Side-chain changes in a nanobody designed against a cro/C1-type helix-turn-helix protein

The target is an HTH cro/C1-type domain-containing protein from Bacillota, and the sequence used here may be just one domain of it. The site is a largely helical surface, together with the adjoining loops. The binder is a nanobody of 126 residues, numbered sequentially along its chain and not by an antibody scheme. All structures and effects on binding are computed, not measured.

Target sequence: MKLDRIKLITEMARRRMTVVEMAKITGISRVTITNVRSGKSCSAAVGYAIAKALNMDPADLLETTED

Starting nanobody: QVQLQESGGGLVQAGGSLRLSCAASGNISGIILMGWYRQAPGKERELVASIFGGGLTDYADSVKGRFTISRDNAKNTVYLQMNSLKPEDTAVYYCAAVKESSLSAYWGSVSAMDYWGQGTQVTVSS

This is the structural model for those sequences.
């Protein structure tokens, strides 16, 4: 799955949450979080963890475009 | 391969408590989520609680305030403390896990988990 990378970056910035902090909260590697922020695909579990760390519904963070 | 072994199930009266344990072994590198699902007779398996590697937790609405999930990273073990048990909590409880590298595409379903334990029976009598 792919997240809306602009929304992800924006929501992290709004909360002053760094990649390091998100990795600490979720247990996801910093490399994976950086890749997702750059627009790379992730597993459903990774996407859920990121949305949960931001206290968001996963559906609101998903990119709706299929590739 | 990951092996998940549940323990701690049993028979308890309504209002009582049980603590379930799930020990993970094998190739456990990269597990980012572990959790508990339950299945009552004739019903679909449902999420009860989950915990991420960093300690972030999620609970089904029906168990919030009564159940607590926790993790001992040194032992690679996840616990489910079940308090104020009700007859409606009677089910087989399954431990489940998923890795960061999982190819699962569907969110919020049983198919999102890659590894399952054999289950432990919890029976709550009135």
């Amino acid at each position: 799955m792919k997240l809306d990378r602009i929304k992800l970056i924006t929501e992290m910035a709004r909360r002053r949450m760094t990649v390091v902090e998100m990795a600490k909260i979720t247990g996801i590697s910093r490399v994976t979080i950086t890749n997702v922020r750059s627009g790379k695909s992730c597993s459903a579990a990774v996407g859920y963890a990121i949305a949960k760390a931001l206290n968001m519904d996963p559906a609101d963070l998903l990119e709706t475009t299929e590739d | 391969q990951v092996q998940l072994q549940e323990s701690g199930g049993g028979l308890v009266q309504a209002g009582g408590s049980l603590r379930l344990s799930c020990a993970a072994s094998g190739n456990i590198s990269g597990i980012i989520l572990m959790g508990w699902y339950r299945q009552a007779p004739g019903k679909e398996r449902e999420l009860v609680a989950s915990i991420f590697g960093g300690g972030l937790t999620d609970y089904a609405d029906s168990v919030k305030g009564r159940f607590t999930i926790s993790r001992d990273n040194a032992k690679n073990t996840v616990y489910l403390q079940m308090n104020s048990l009700k007859p409606e909590d009677t089910a087989v409880y399954y431990c489940a896990a998923v890795k960061e590298s999982s190819l699962s595409a569907y969110w919020g379903s049983v198919s999102a988990m890659d590894y399952w334990g054999q289950g432990t029976q919890v029976t709550v009598s009135s």

In the starting model, I32 in the nanobody's CDR1 rests against target A45 and V46. In CDR2, F52 lies across target T26, Y48 and A49, while D58 forms a hydrogen bond to target Y48 and a salt bridge with target K52. In CDR3, E100 hydrogen-bonds to target S29 and T32, and W107 covers target A44, Y48 and P58. Every swap is made in the nanobody, and each trial is built on and compared with the current lead, initially this starting design.

Trial 1 makes the CDR3 swap S102G, which is predicted to weaken binding. The serine only grazes target S43, and the variant cannot be placed reliably. So faint a contact hardly explains the loss, although glycine may loosen the loop in this setting.

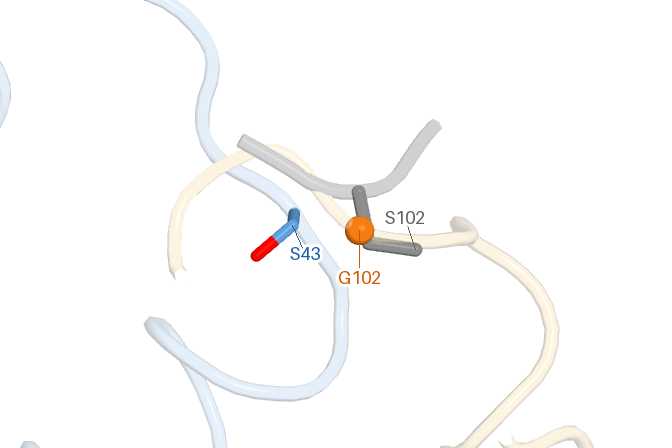
S102G near target S43, with the variant laid onto the earlier pose; close-ups show the old side chain in gray, the new one in orange and target residues in blue. The close-ups each come from a single predicted structure, whose polar contacts are dashed; the discussion ignores those that don't recur across predictions.

With S104L in trial 2, also in CDR3, computed binding goes down. The serine's backbone hydrogen-bonds to that of target A44, and the variant's position is uncertain. Leucine could in principle make the same bond, so its bulk may instead disturb the loop's approach.

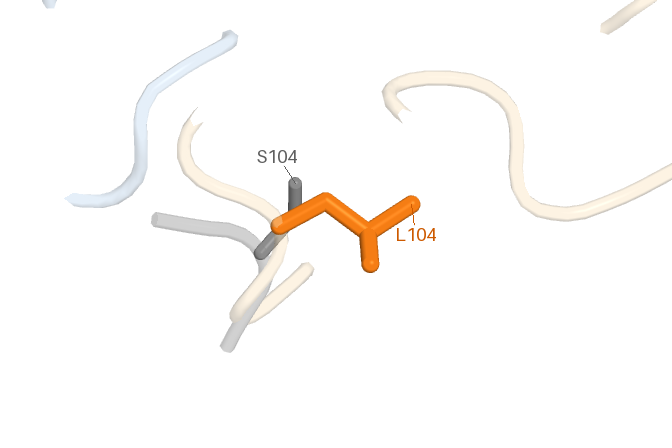
S104L, with no target residue near enough to be drawn.

Trial 3 combines F52K and T57N in CDR2 with V98A in CDR3, and comes out behind in the prediction. Before the swaps, F52 covers target T26, Y48 and A49, V98 meets target A45, and T57 has no lasting contact. No dependable pose emerges. A charge on this mostly nonpolar patch is a plausible cost, but the three effects cannot be separated.

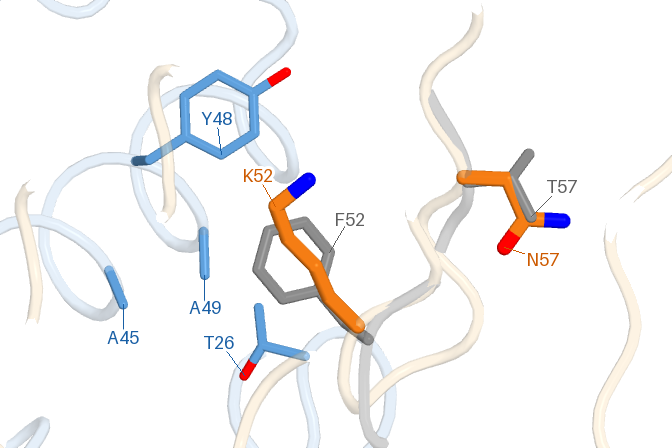
F52K and T57N laid onto the earlier pose, with target T26, A45, Y48 and A49.

Trial 4 tests T57K alone, and the swap is predicted to be tolerated. The threonine makes no consistent contact, which may explain the indifference, though the variant's placement is doubtful. The starting design remains the current lead.

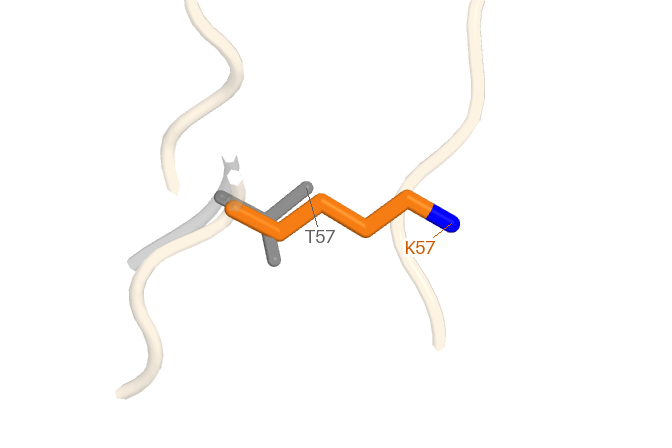
T57K, with no target residue within drawing range.

In trial 5, W107L in CDR3 is predicted to be damaging. Tryptophan spans target A44, Y48 and P58, whereas the leucine variant has no trustworthy pose. Both residues are hydrophobic, so the loss suggests that this surface needs the breadth of the indole ring.

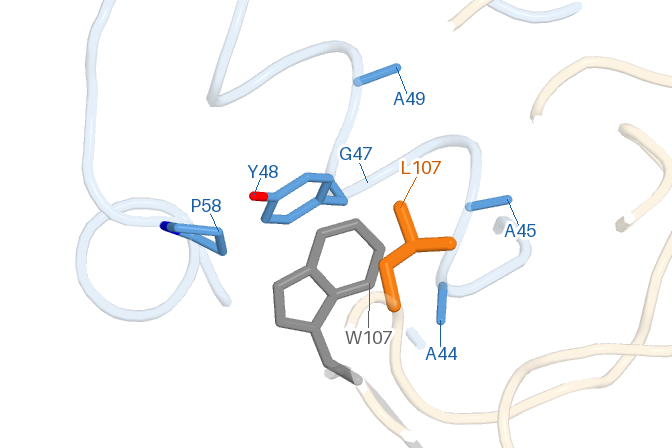
W107L beside target A44, Y48 and P58.

Trial 6 brings together F52W, G53R and D58N in CDR2, for a predicted loss. The new contacts cannot be read with confidence. Tryptophan enlarges the ring lying against target T26, Y48 and A49, arginine replaces a glycine whose backbone bonds to target T26, and asparagine removes the charge paired with target K52. The trial cannot say which matters.

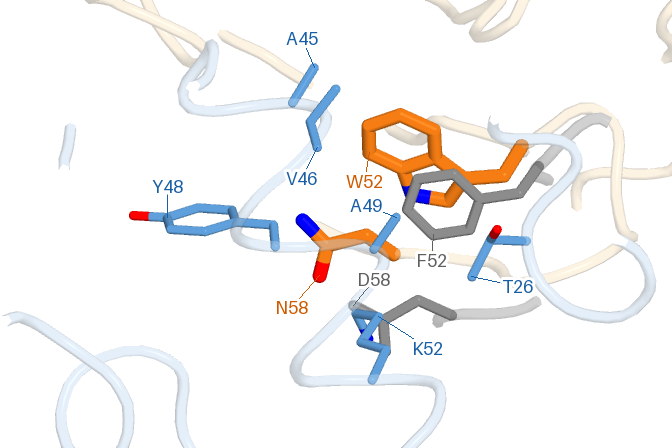
F52W and D58N among target T26, Y48, A49 and K52.

Trial 7 takes G53R by itself, and computed binding goes up. In place of glycine's backbone bond with target T26, the arginine lies against target G27 and hydrogen-bonds to its backbone. A target glycine leaves its main chain exposed, which probably suits a long hydrogen-bond donor. Elsewhere, nanobody I32 moves from target A45 and V46 to G27, L56 gains a backbone bond with target I25, and D58 loses its bond to target Y48. This variant becomes the current lead, and it suggests that the loss in trial 6 involved the other swaps.

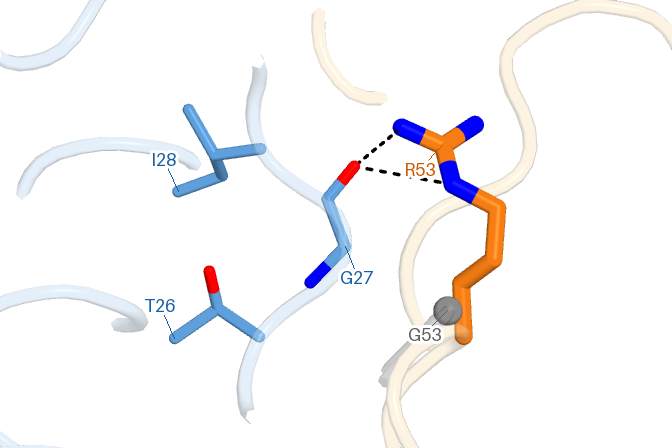
G53R next to target T26, G27 and I28.

Trial 8 introduces F52I and G54M in CDR2 and S104D in CDR3, with a large predicted loss. In the current lead, F52 touches target T26, Y48, A49 and K52, G54 bonds backbone to backbone with target T26, and S104 brushes target A44. The variant has no reliable placement. Methionine may be unable to adopt the glycine's backbone shape, though either other swap could contribute.

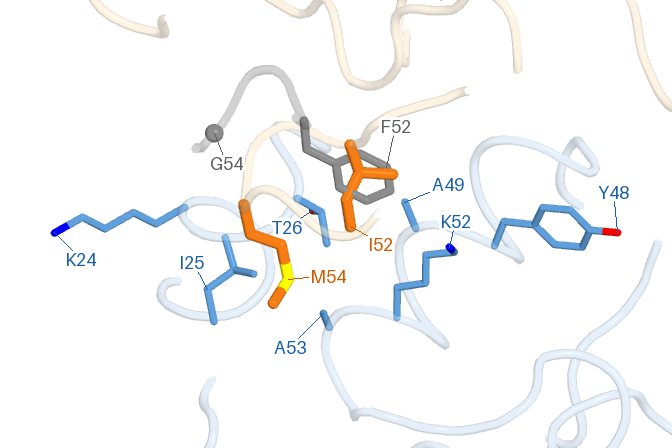
F52I and G54M near target I25, T26, Y48, A49 and K52.

The CDR1 swap I32L, in trial 9, is predicted to strengthen binding. Isoleucine contacts target G27, while leucine reaches target I28 and A45. The two are the same size, so branching farther from the backbone probably gives a better fit between these nonpolar residues. The swap joins G53R in the current lead.

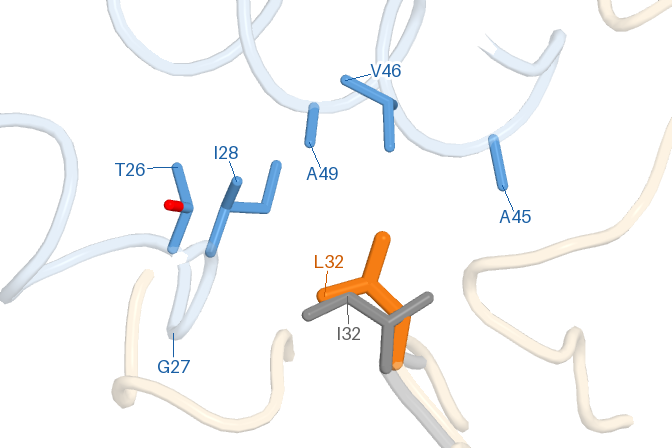
I32L with target G27, I28, A45 and V46.

Trial 10 applies R53V, L56E and D58K in CDR2 and falls far behind in the prediction. The model cannot settle on a pose. Valine cannot donate a side-chain hydrogen bond to target G27, glutamate puts a charge where leucine lay against target I25, K52 and A53, and lysine faces target K52 with a like charge. Each is a possible cause.

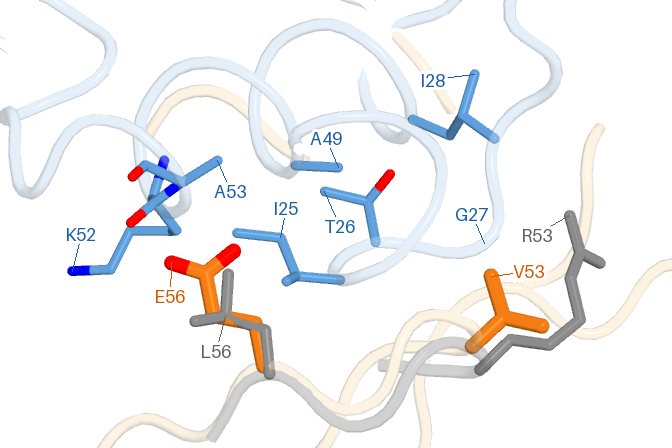
L56E and R53V laid onto the earlier pose, with target I25, G27, K52 and A53.

For K99R in CDR3, trial 11, computed binding is essentially unchanged. Both residues are long and positive, and both only skim target A45. The swap is not kept.

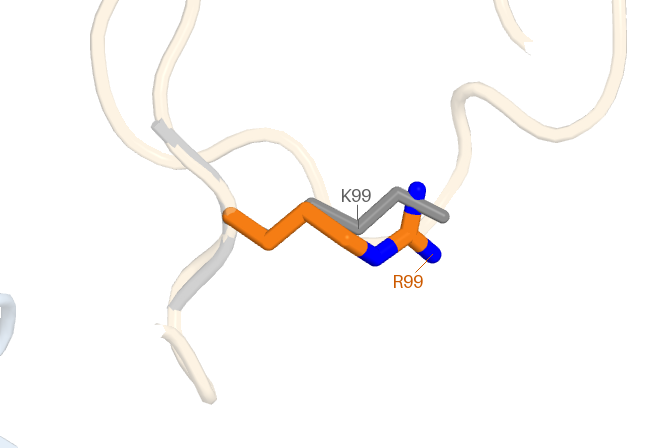
K99R, with no target residue close enough to appear.

Trial 12 makes L32F, D58F and Y106K, one swap in each CDR, and is predicted to be severely damaging. F32 retains leucine's contacts with target I28 and A45 and adds G27 and A49. F58 still touches target K52 but forms no salt bridge, and K106 loses tyrosine's faint contacts with target A44 and P58. Nanobody F52 also parts from target K52, while W107 gains target Y48. Crowding by the new rings is possible, but the contacts do not single out a cause.

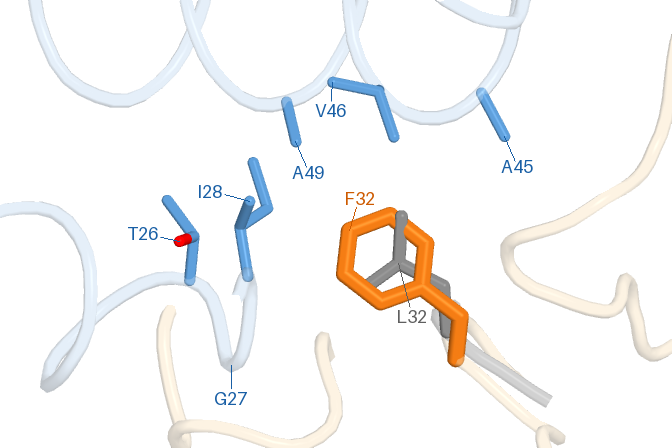
L32F among target G27, I28, A45 and A49.

Trial 13 combines F52L, V98G and S102G, and comes out ahead in the prediction. L52 keeps target T26 and A49 but releases Y48 and K52, and nanobody S50 now hydrogen-bonds to target Y48, perhaps using room left by the ring. G98 grazes target A45 as valine did, and G102 trades a backbone bond with target A44 for a light touch on S43. Nanobody L32 adds target G27 and V46, while L56 loses its backbone bond with target I25 and its contact with A53. All three swaps enter the current lead. Since S102G alone was a predicted loss in trial 1, its effect either depends on context or is outweighed here.

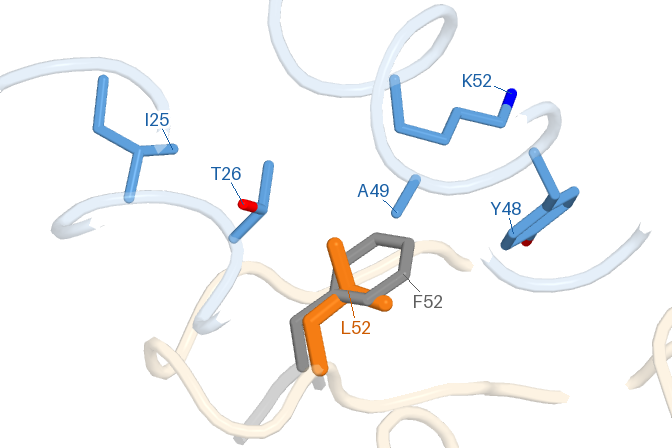
F52L with target T26, Y48, A49 and K52.

In trial 14, D58P, K99R and S109P together are predicted to be advantageous. P58 gives up aspartate's salt bridge with target K52 and its hydrogen bond to target Y48, which the current lead had regained, but stays against K52. R99 keeps lysine's backbone bond to target S43, and P109 in CDR3 loses serine's slight contact with target Y48. Nanobody L33 gains target A45, framework L47 gains target Y48, and W107 takes over from Y106 against target M1. The prolines may steady the backbone in a shape that favors these contacts, though neither is tested alone. All three swaps are carried forward, so the salt bridge appears dispensable in this setting.

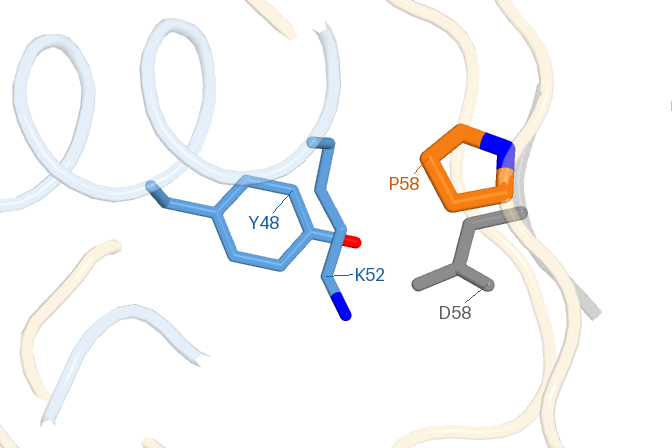
D58P beside target Y48 and K52.

With L33R, R53Y and E100D in trial 15, computed binding goes down sharply. In the current lead, L33 lies against target A45 and Y48, R53 bonds to target T26 and G27, and E100 bonds to target S29, T32 and S43. The variant's pose is unresolved. A charge on nonpolar surface, the missing arginine and an acid too short to reach its partners could all play a part.

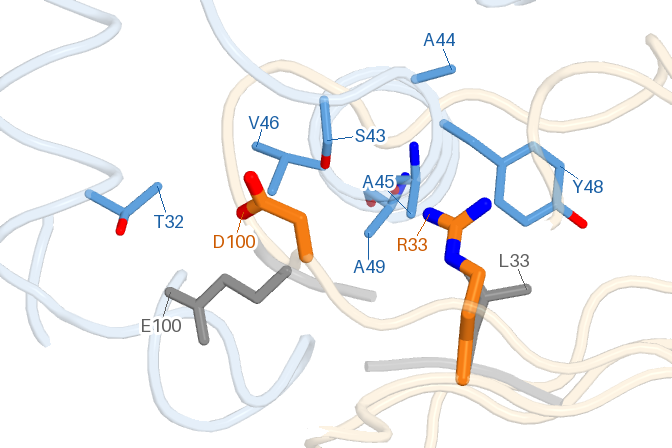
E100D and L33R laid onto the earlier pose, with target T32, S43, A45 and Y48.

Trial 16 makes R53K, R99I and Y106N, which are predicted to be tolerated. K53 stays against target G27 without arginine's hydrogen bonds, so a long, positive side chain may matter more than those bonds. I99 preserves the backbone bond to target S43, and N106 loses only marginal contacts with target M1 and A44. The current lead is unchanged.

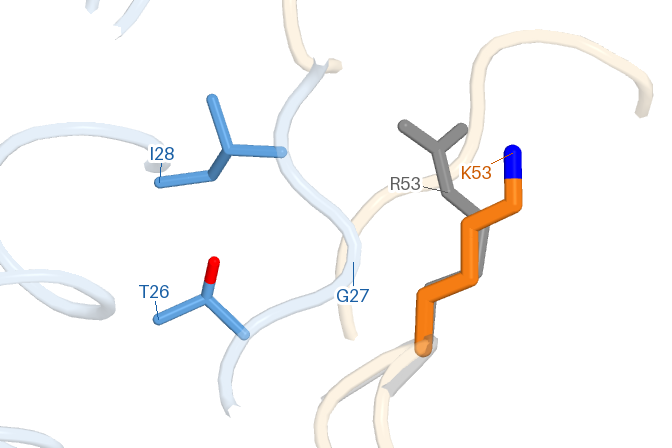
R53K alongside target T26, G27 and I28.

Trial 17 introduces P58L, G102E and S111N and is predicted to weaken binding. L58 touches target Y48 as well as K52, while nanobody L47 loses Y48, as though displaced. In CDR3, E102 skims target S43 and A44 where glycine skimmed C42 and S43, N111 grazes target A44 as serine did, and E100 gains contact with target T32. Losing proline's rigidity may be a cost, but no swap is isolated.

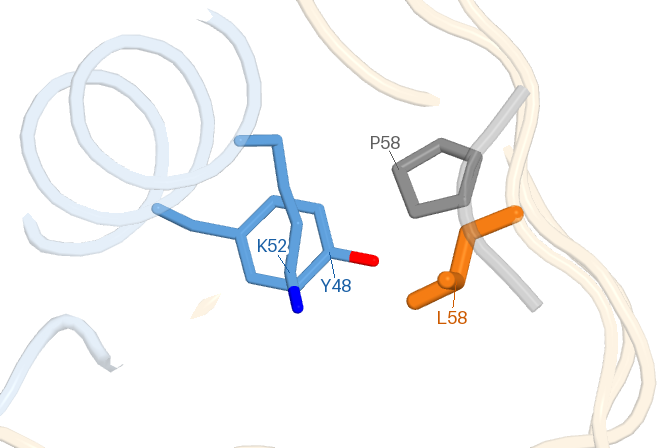
P58L with target Y48 and K52.

The best design overall is that of trial 14, carrying I32L, F52L, G53R, D58P, V98G, K99R, S102G and S109P. It comes out far ahead of the start in the prediction, and its interface is modelled with confidence.

Final nanobody: QVQLQESGGGLVQAGGSLRLSCAASGNISGILLMGWYRQAPGKERELVASILRGGLTPYADSVKGRFTISRDNAKNTVYLQMNSLKPEDTAVYYCAAGRESGLSAYWGPVSAMDYWGQGTQVTVSS

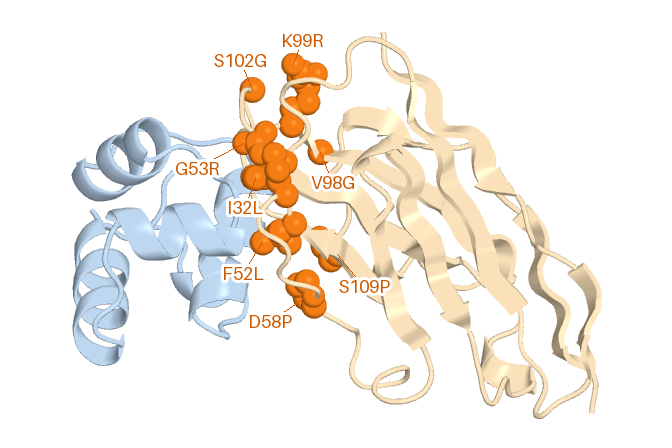
The final complex, with the target in pale blue, the nanobody in pale orange and side chains that differ from the start as orange spheres.

The predictions favor a binder that covers the target's nonpolar surface with well-fitted hydrophobic residues and hydrogen-bonds to the neighboring backbone. Single swaps give the firmest support to leucine at nanobody position 32, against target I28, A45 and V46; arginine at 53, against target G27, with lysine a possible substitute; and tryptophan at 107, which finally spans target M1, A44, Y48, P58, A59 and L62. Serine at 104, beside target A44, is preferred to leucine.

Support for the rest comes from combined swaps and modelled contacts. The favored design has leucine at 52 over target T26 and A49, glycine at 54 against the backbone of target T26, and L56 and P58 against target K52. Nanobody L33, L47 and S50 surround target Y48, and E100 reaches target S29 and T32. Positions 57 and 99 appear permissive. The predictions argue against shrinking W107 or enlarging S104 and, less certainly, against charges at 33, 52 or 56, an aromatic ring at 32, a side chain at 54 and a shorter acid at 100.